Target, a bacterial HTH hxlR-type domain-containing protein: MSSLPCPAYRVLRLLAGKWKPAILFHLRAQTLRFGDLRRSLPEVSQKVLTAQLKELESDGVIIRTLYPDVPPRVEYSLSPLGVALIPLLQQMHDFALSHGDLLALSEAEAARADPHPAERR

Starting design, a 75-residue minibinder: HSEAELQAEEQKAQAELIKEFRKFMMLILKEALKHGGELSEEQMEKFFQTPEFQERFKKFMKALAKNVKAVAALQ

Structure prediction before any mutation:
Amino acid sequence: MSSLPCPAYRVLRLLAGKWKPAILFHLRAQTLRFGDLRRSLPEVSQKVLTAQLKELESDGVIIRTLYPDVPPRVEYSLSPLGVALIPLLQQMHDFALSHGDLLALSEAEAARADPHPAERR
Amino acid sequence: HSEAELQAEEQKAQAELIKEFRKFMMLILKEALKHGGELSEEQMEKFFQTPEFQERFKKFMKALAKNVKAVAALQ
Repeated sequence: MSSLPCPAYRVLRLLAGKWKPAILFHLRAQTLRFGDLRRSLPEVSQKVLTAQLKELESDGVIIRTLYPDVPPRVEYSLSPLGVALIPLLQQMHDFALSHGDLLALSEAEAARADPHPAERR
Repeated sequence: HSEAELQAEEQKAQAELIKEFRKFMMLILKEALKHGGELSEEQMEKFFQTPEFQERFKKFMKALAKNVKAVAALQ
């Protein structure tokens, strides 16, 4: 048995995620196909990008549209919720720049929490 | 409503959303600083149950919903 994360946690996870902000910023400019997103985010694996897009669609942030072309075409676009989130992502970015000392402390604490002693024989 | 009126409503809703989001972020940051700059999942769950957080989150979500409706009306 599992419990769903509370709504507040889901919003925070989306806004602070590694790839979701970048995906949304690219879709701000235009509707894109999967391949376009892959080219815009070359450091993201296909598996990871697929998972990110599924989560965004499930949360109602993006719209996946299948066109009955030959061959069929799939495109991604922002929902009204996705559009509304764009200025918040900008605020997150500006907030990080304004509070860099606090973010640096947080990164240092994360680095200390991730040792790899078994791989250093 | 005219397009100009819809755009003005969207801009007002966006400004309110940004204002409420900043308050929401500062509340989270304040709590994280009590715990060395980050919150564990257990700490987040406890904090999310507090009345102070719930009130702030409700105001933020209300502003977000209003902005979403204003965006949808422009499309």

The site was largely helical and hydrophobic. Binder helix 1 lay along target L88, Q91, M92 and F95, helix 2 met target Y9, and helix 3 ran from target A8 across to P80. All structures and binding outcomes here were predicted by computation, with no measurements behind them. In each round a script applied one or more swaps to the working design, meaning the best binder so far.

Round 1 was R22E+F53I+M61R+V71I. Binder R22 had hydrogen-bonded to target Q91, while on helix 3, F53 rested on target A8, M61 grazed V11, and V71 covered P80 and V83. With these swaps, the binder was predicted to bind far less avidly. No reliable bound arrangement emerged. A charge reversal at 22 or a new charge beside target V11 could have been responsible, but neither was isolated.

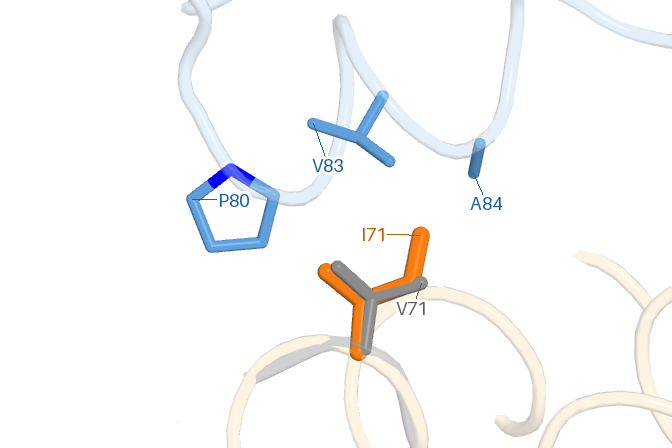
V71I overlaid on the earlier pose near target P80, V83 and A84, with the old side chain gray, the new one orange and target residues blue. Throughout, dashed lines are the polar contacts of just the one model drawn; the text goes by what most predictions agree on, which may be fewer bonds.

Round 2 modeled M25L, on helix 1, where methionine had sat against target M92 and F95. It appeared to enhance predicted binding, and joined the working design. Leucine kept the same partners, so perhaps it filled that hydrophobic spot with less flexibility to lose on binding.

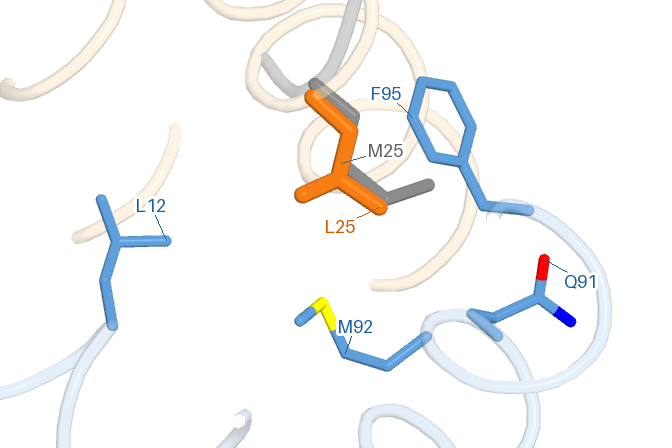
M25L with target L12, Q91, M92 and F95.

Round 3 brought L17K+F48W+V68F+V71I. Binder L17 had touched target L88, F48 had met A8 and Y9, and the two valines had covered target P80, L81 and V83 between them. Relative to the working design, computed affinity was sharply lowered. The variant could not be placed with confidence. Three enlarged side chains may have crowded the interface, though the new lysine was also a suspect.

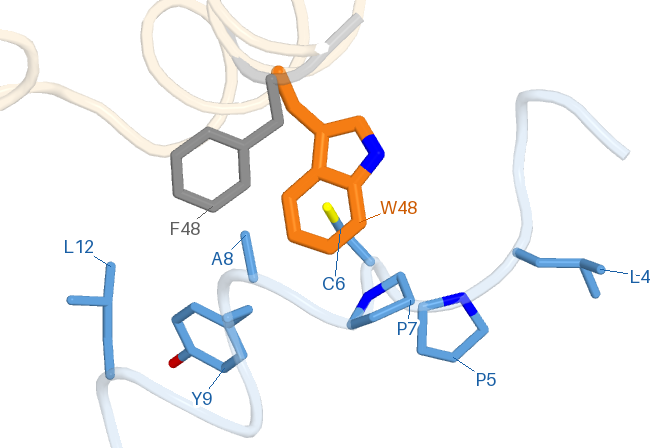
F48W overlaid on the earlier pose, with target L4 through Y9 and L12.

Round 4 tried F48L alone, replacing the helix 2 ring that lay on target A8 and Y9. The variant's predicted affinity came out behind. Leucine contacted target C6 instead, suggesting that in this background it could not cover the surface the ring had.

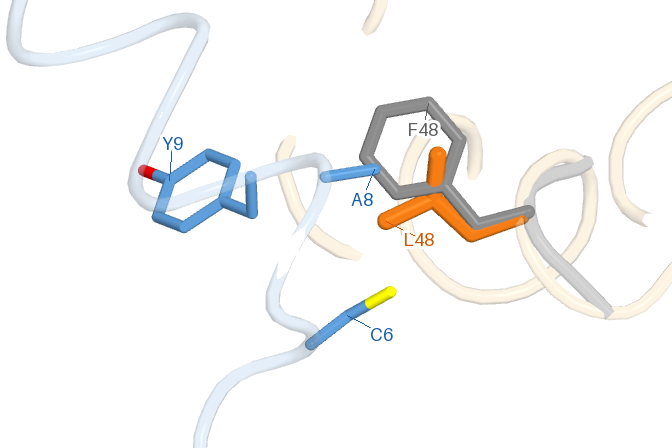
F48L with target C6, A8 and Y9, the old binder overlaid on the new pose.

Round 5 was F57V, at a helix 3 position facing target P7 and A8. Modeled affinity improved, and the swap was kept. Valine touched target C6 and A8, and its surroundings shifted: binder F24 and F60 gained target A8, binder F53 moved from A8 to C6, and binder I28 lost target L12. Removing bulk probably let the helices settle differently around target A8.

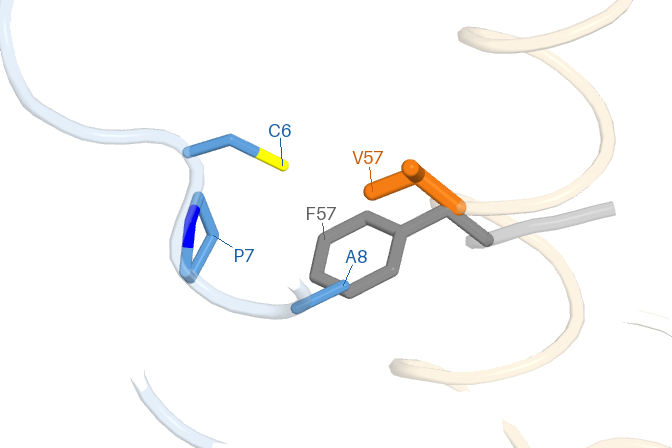
F57V with target C6, P7 and A8.

Round 6 made L64K, further along helix 3, where leucine had leaned on target L81. With lysine there, the binder was expected to hold the target much less tightly. There was no trustworthy complex to inspect, but burying a charge against a leucine-rich surface would be a plausible cost.

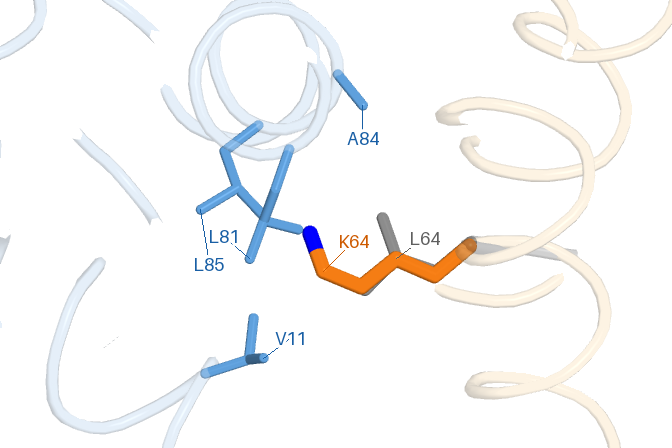
L64K overlaid on the earlier pose, with target V11, L81, A84 and L85.

Round 7 combined F21R+F60V+N67K+Q75F. Binder F21 had nestled among target L15, L88, Q91 and M92, and F60 had bridged target A8, V11 and L88. Binder N67 had touched target A84, and Q75 had just reached P80 and V83. As modeled, the set appeared to impair binding severely, leaving no convincing pose. Losing two central aromatic rings, one of them to a charge, seemed the likeliest cause, although the swaps could not be separated.

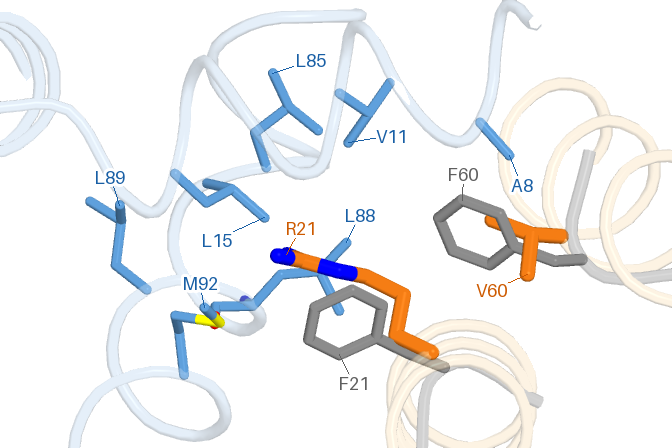
F21R+F60V overlaid on the earlier pose, with target residues including A8, V11, L15, L88 and M92.

Round 8 returned to F48L, now with V57 in place and the ring resting only on target Y9. Predicted affinity was lowered relative to the working design. Leucine still reached Y9, but binder F53 lost target C6. The smaller side chain may have given this corner less support.

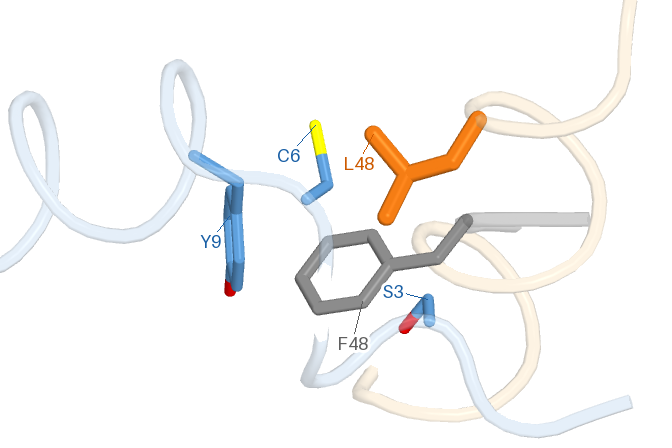
F48L with target S3, C6 and Y9.

Round 9 was N67H, on helix 3 opposite target A84. Its computed affinity came out about even, so the working design kept asparagine. Histidine retained target A84, hydrogen-bonded to its backbone and reached P87, while binder L64 and V68 picked up target L85 and A84, respectively. However, binder E38 came close to target E109, and repulsion between them may have offset the gains.

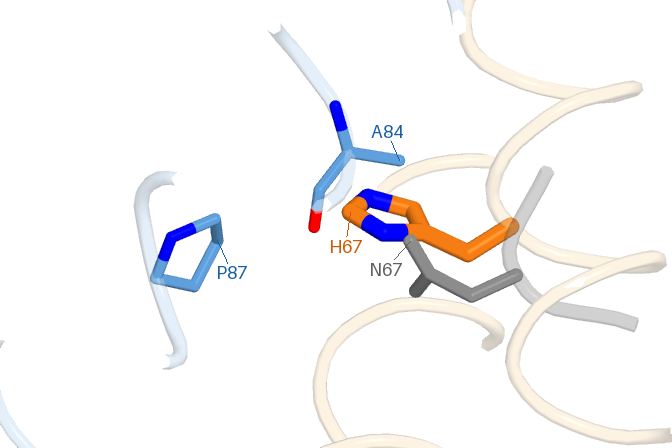
N67H with target A84 and P87.

Round 10 tested M26Y, where the helix 1 methionine had only brushed target F95 and H99. Predicted affinity was essentially unaltered, and the swap was not kept. Tyrosine lay against both residues and hydrogen-bonded to H99, so the contacts alone did not explain the lack of benefit.

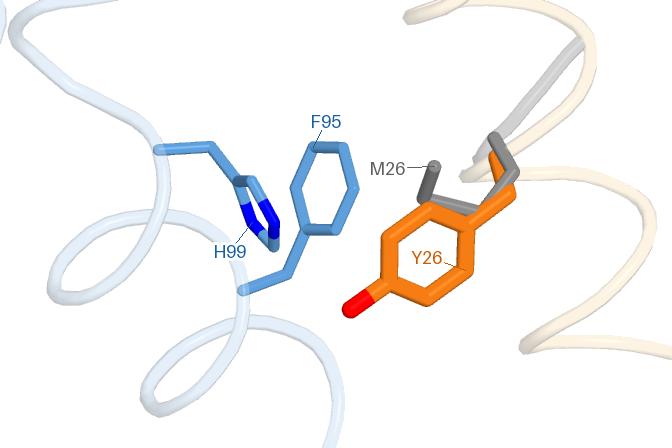
M26Y with target F95 and H99.

Round 11 was L64P, again replacing the leucine against target L81. With this swap, the binder was predicted to bind far less avidly, and its placement became uncertain. Proline probably disturbed helix 3, and like lysine it removed a leucine well suited to this greasy patch.

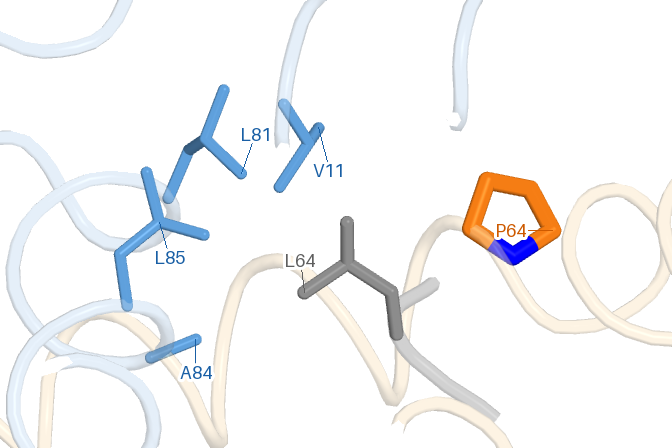
L64P overlaid on the earlier pose, with target V11, L81, A84 and L85.

Round 12 modeled F48V, at the ring contacting target Y9, and it appeared to impair predicted binding. Valine made no consistent contact with the target and was presumably too short to span the gap.

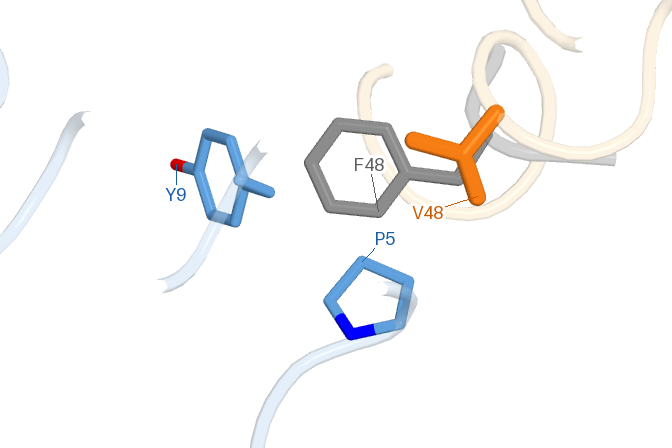
F48V with target P5 and Y9.

Round 13 introduced L17N, on helix 1, where leucine had touched target L88. Computed affinity was raised, and N17 joined L25 and V57 in the working design. Asparagine also rested on target L88, so the contacts offered no clear explanation. Possibly the position was exposed enough to suit a small polar group.

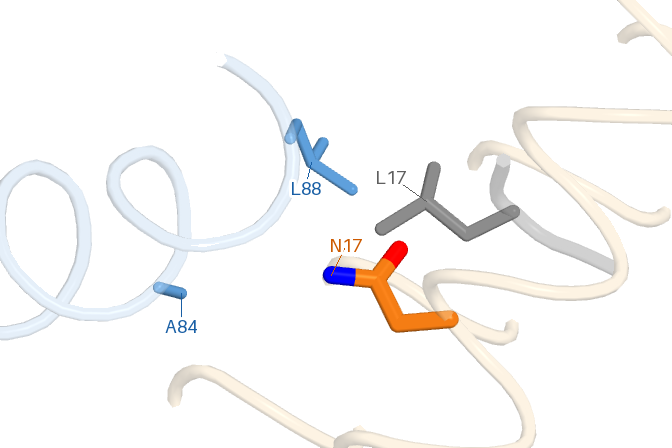
L17N with target A84 and L88.

Round 14 was F21L+R22Q+L29I+F53N. Binder F21 had occupied its pocket between target L15, L88, Q91 and M92, with R22 hydrogen-bonded to Q91. Binder L29 had met target F95 and H99, and F53 had met C6. The variant's predicted affinity came out far behind, with no dependable pose. Trimming several contact residues together may have cost too much packing, but no single swap could be blamed.

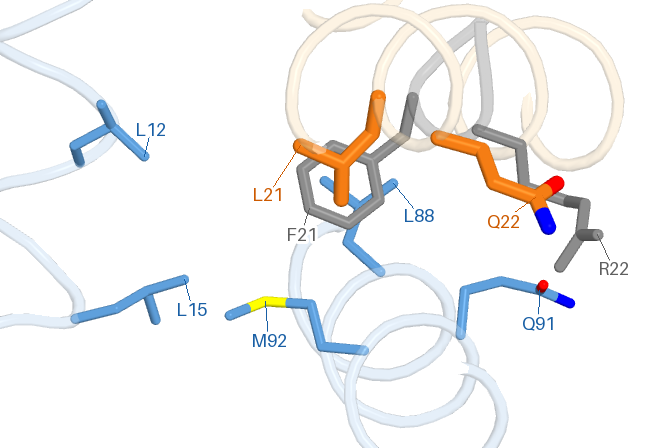
F21L+R22Q overlaid on the earlier design's site, with target L12, L15, L88, Q91 and M92.

Round 15 tried E38S, at a binder loop residue with no lasting target contact. Modeled affinity was about unchanged, and the working design stayed as it was. Serine only skimmed target L102 and A104, probably too lightly to matter alone.

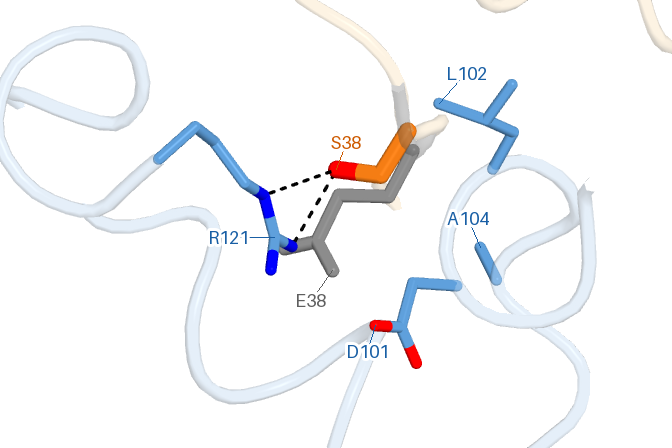
E38S with target D101, L102, A104 and R121, the old binder overlaid on the new pose.

Round 16 combined E38S+M44L+F48L+N67H. Binder E38 had lacked a stable partner, M44 had touched target Y9, F48 target P5 and Y9, and N67 target A84. With this set, the binder was predicted to bind more avidly, and all four swaps were carried forward. Binder S38 now met target S106, L44 covered Y9 and L12, L48 held Y9, and H67 stayed on A84. Binder N17 gained a hydrogen bond to the backbone of target A84, while F53 lost target C6.

On their own, F48L had twice fallen behind, and E38S and N67H had been neutral. One reading is that L44, a helical turn from L48, made up for the missing ring by reaching target L12. M44L was never tried alone, though, so the gain belonged to the combination.

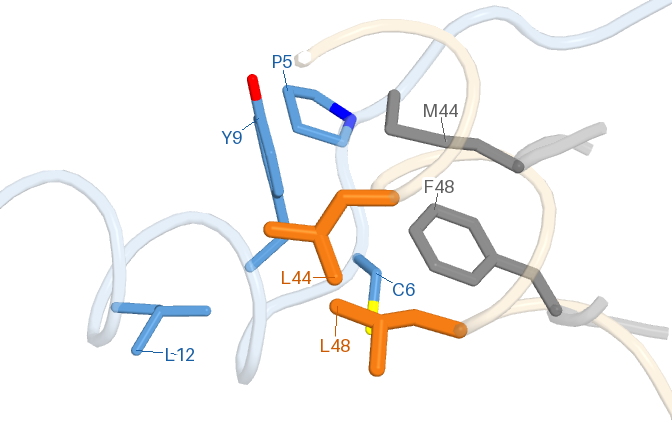
M44L+F48L with target P5, C6, Y9 and L12.

Round 17 modeled I18V, on helix 1, where isoleucine had lain against target P87 and Q91. It appeared to leave predicted binding about the same, and I18 stayed. Valine kept both partners, suggesting that the extra carbon contributed little.

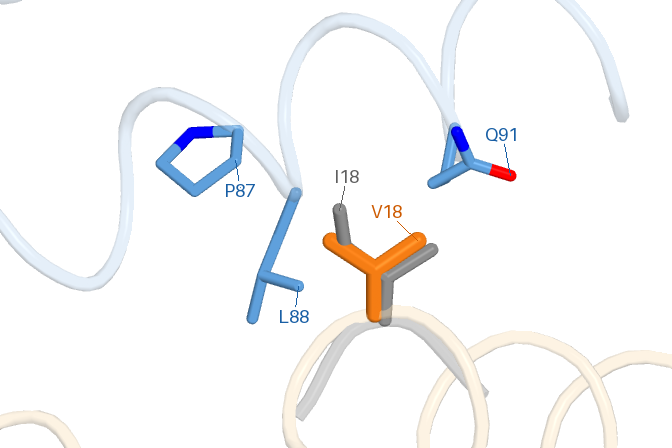
I18V with target P87, L88 and Q91.

The best design overall came from round 16 and carried L17N+M25L+E38S+M44L+F48L+F57V+N67H. It was predicted to bind far better than the start, with a confidently modeled interface.

Final sequence: HSEAELQAEEQKAQAENIKEFRKFLMLILKEALKHGGSLSEEQLEKFLQTPEFQERVKKFMKALAKHVKAVAALQ

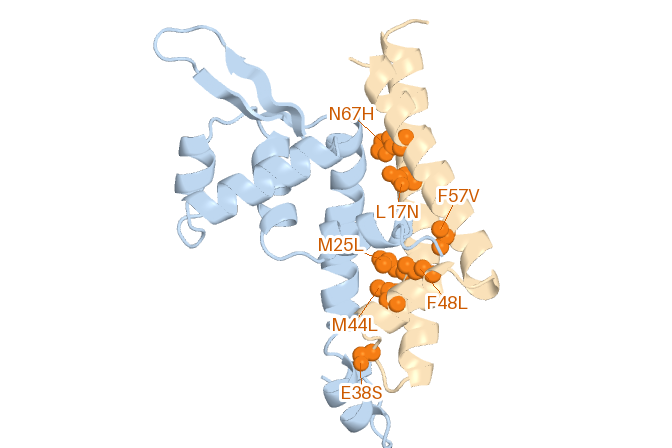
The final complex, with the target pale blue, the binder pale orange and side chains that differ from the start as orange spheres.

For this target, the predictions favored a hydrophobic center with aromatic binder F21 and F60 against target L88, leucine at 25 against target M92 and F95, and leucine at 64 against target L81 and L85. Binder L29, V68 and V71 extended that surface toward target H99 at one end and P80 at the other. The case for those three and the two rings was indirect, since they were only changed in groups. Near target A8, valine was favored over phenylalanine at binder position 57. Target Y9 was served by F48 or, in the final combination, by leucines at 44 and 48.

Polar binder residues fitted around this center: N17 at the backbone of target A84, R22 at target Q91, and E41 in a salt bridge with target R13. Extra hydrogen bonds from positions 26 or 67 brought no clear gain alone. The predictions argued against lysine or proline at 64, shrinking F48 by itself, and sets of swaps that added charge to the hydrophobic face or stripped out its central rings.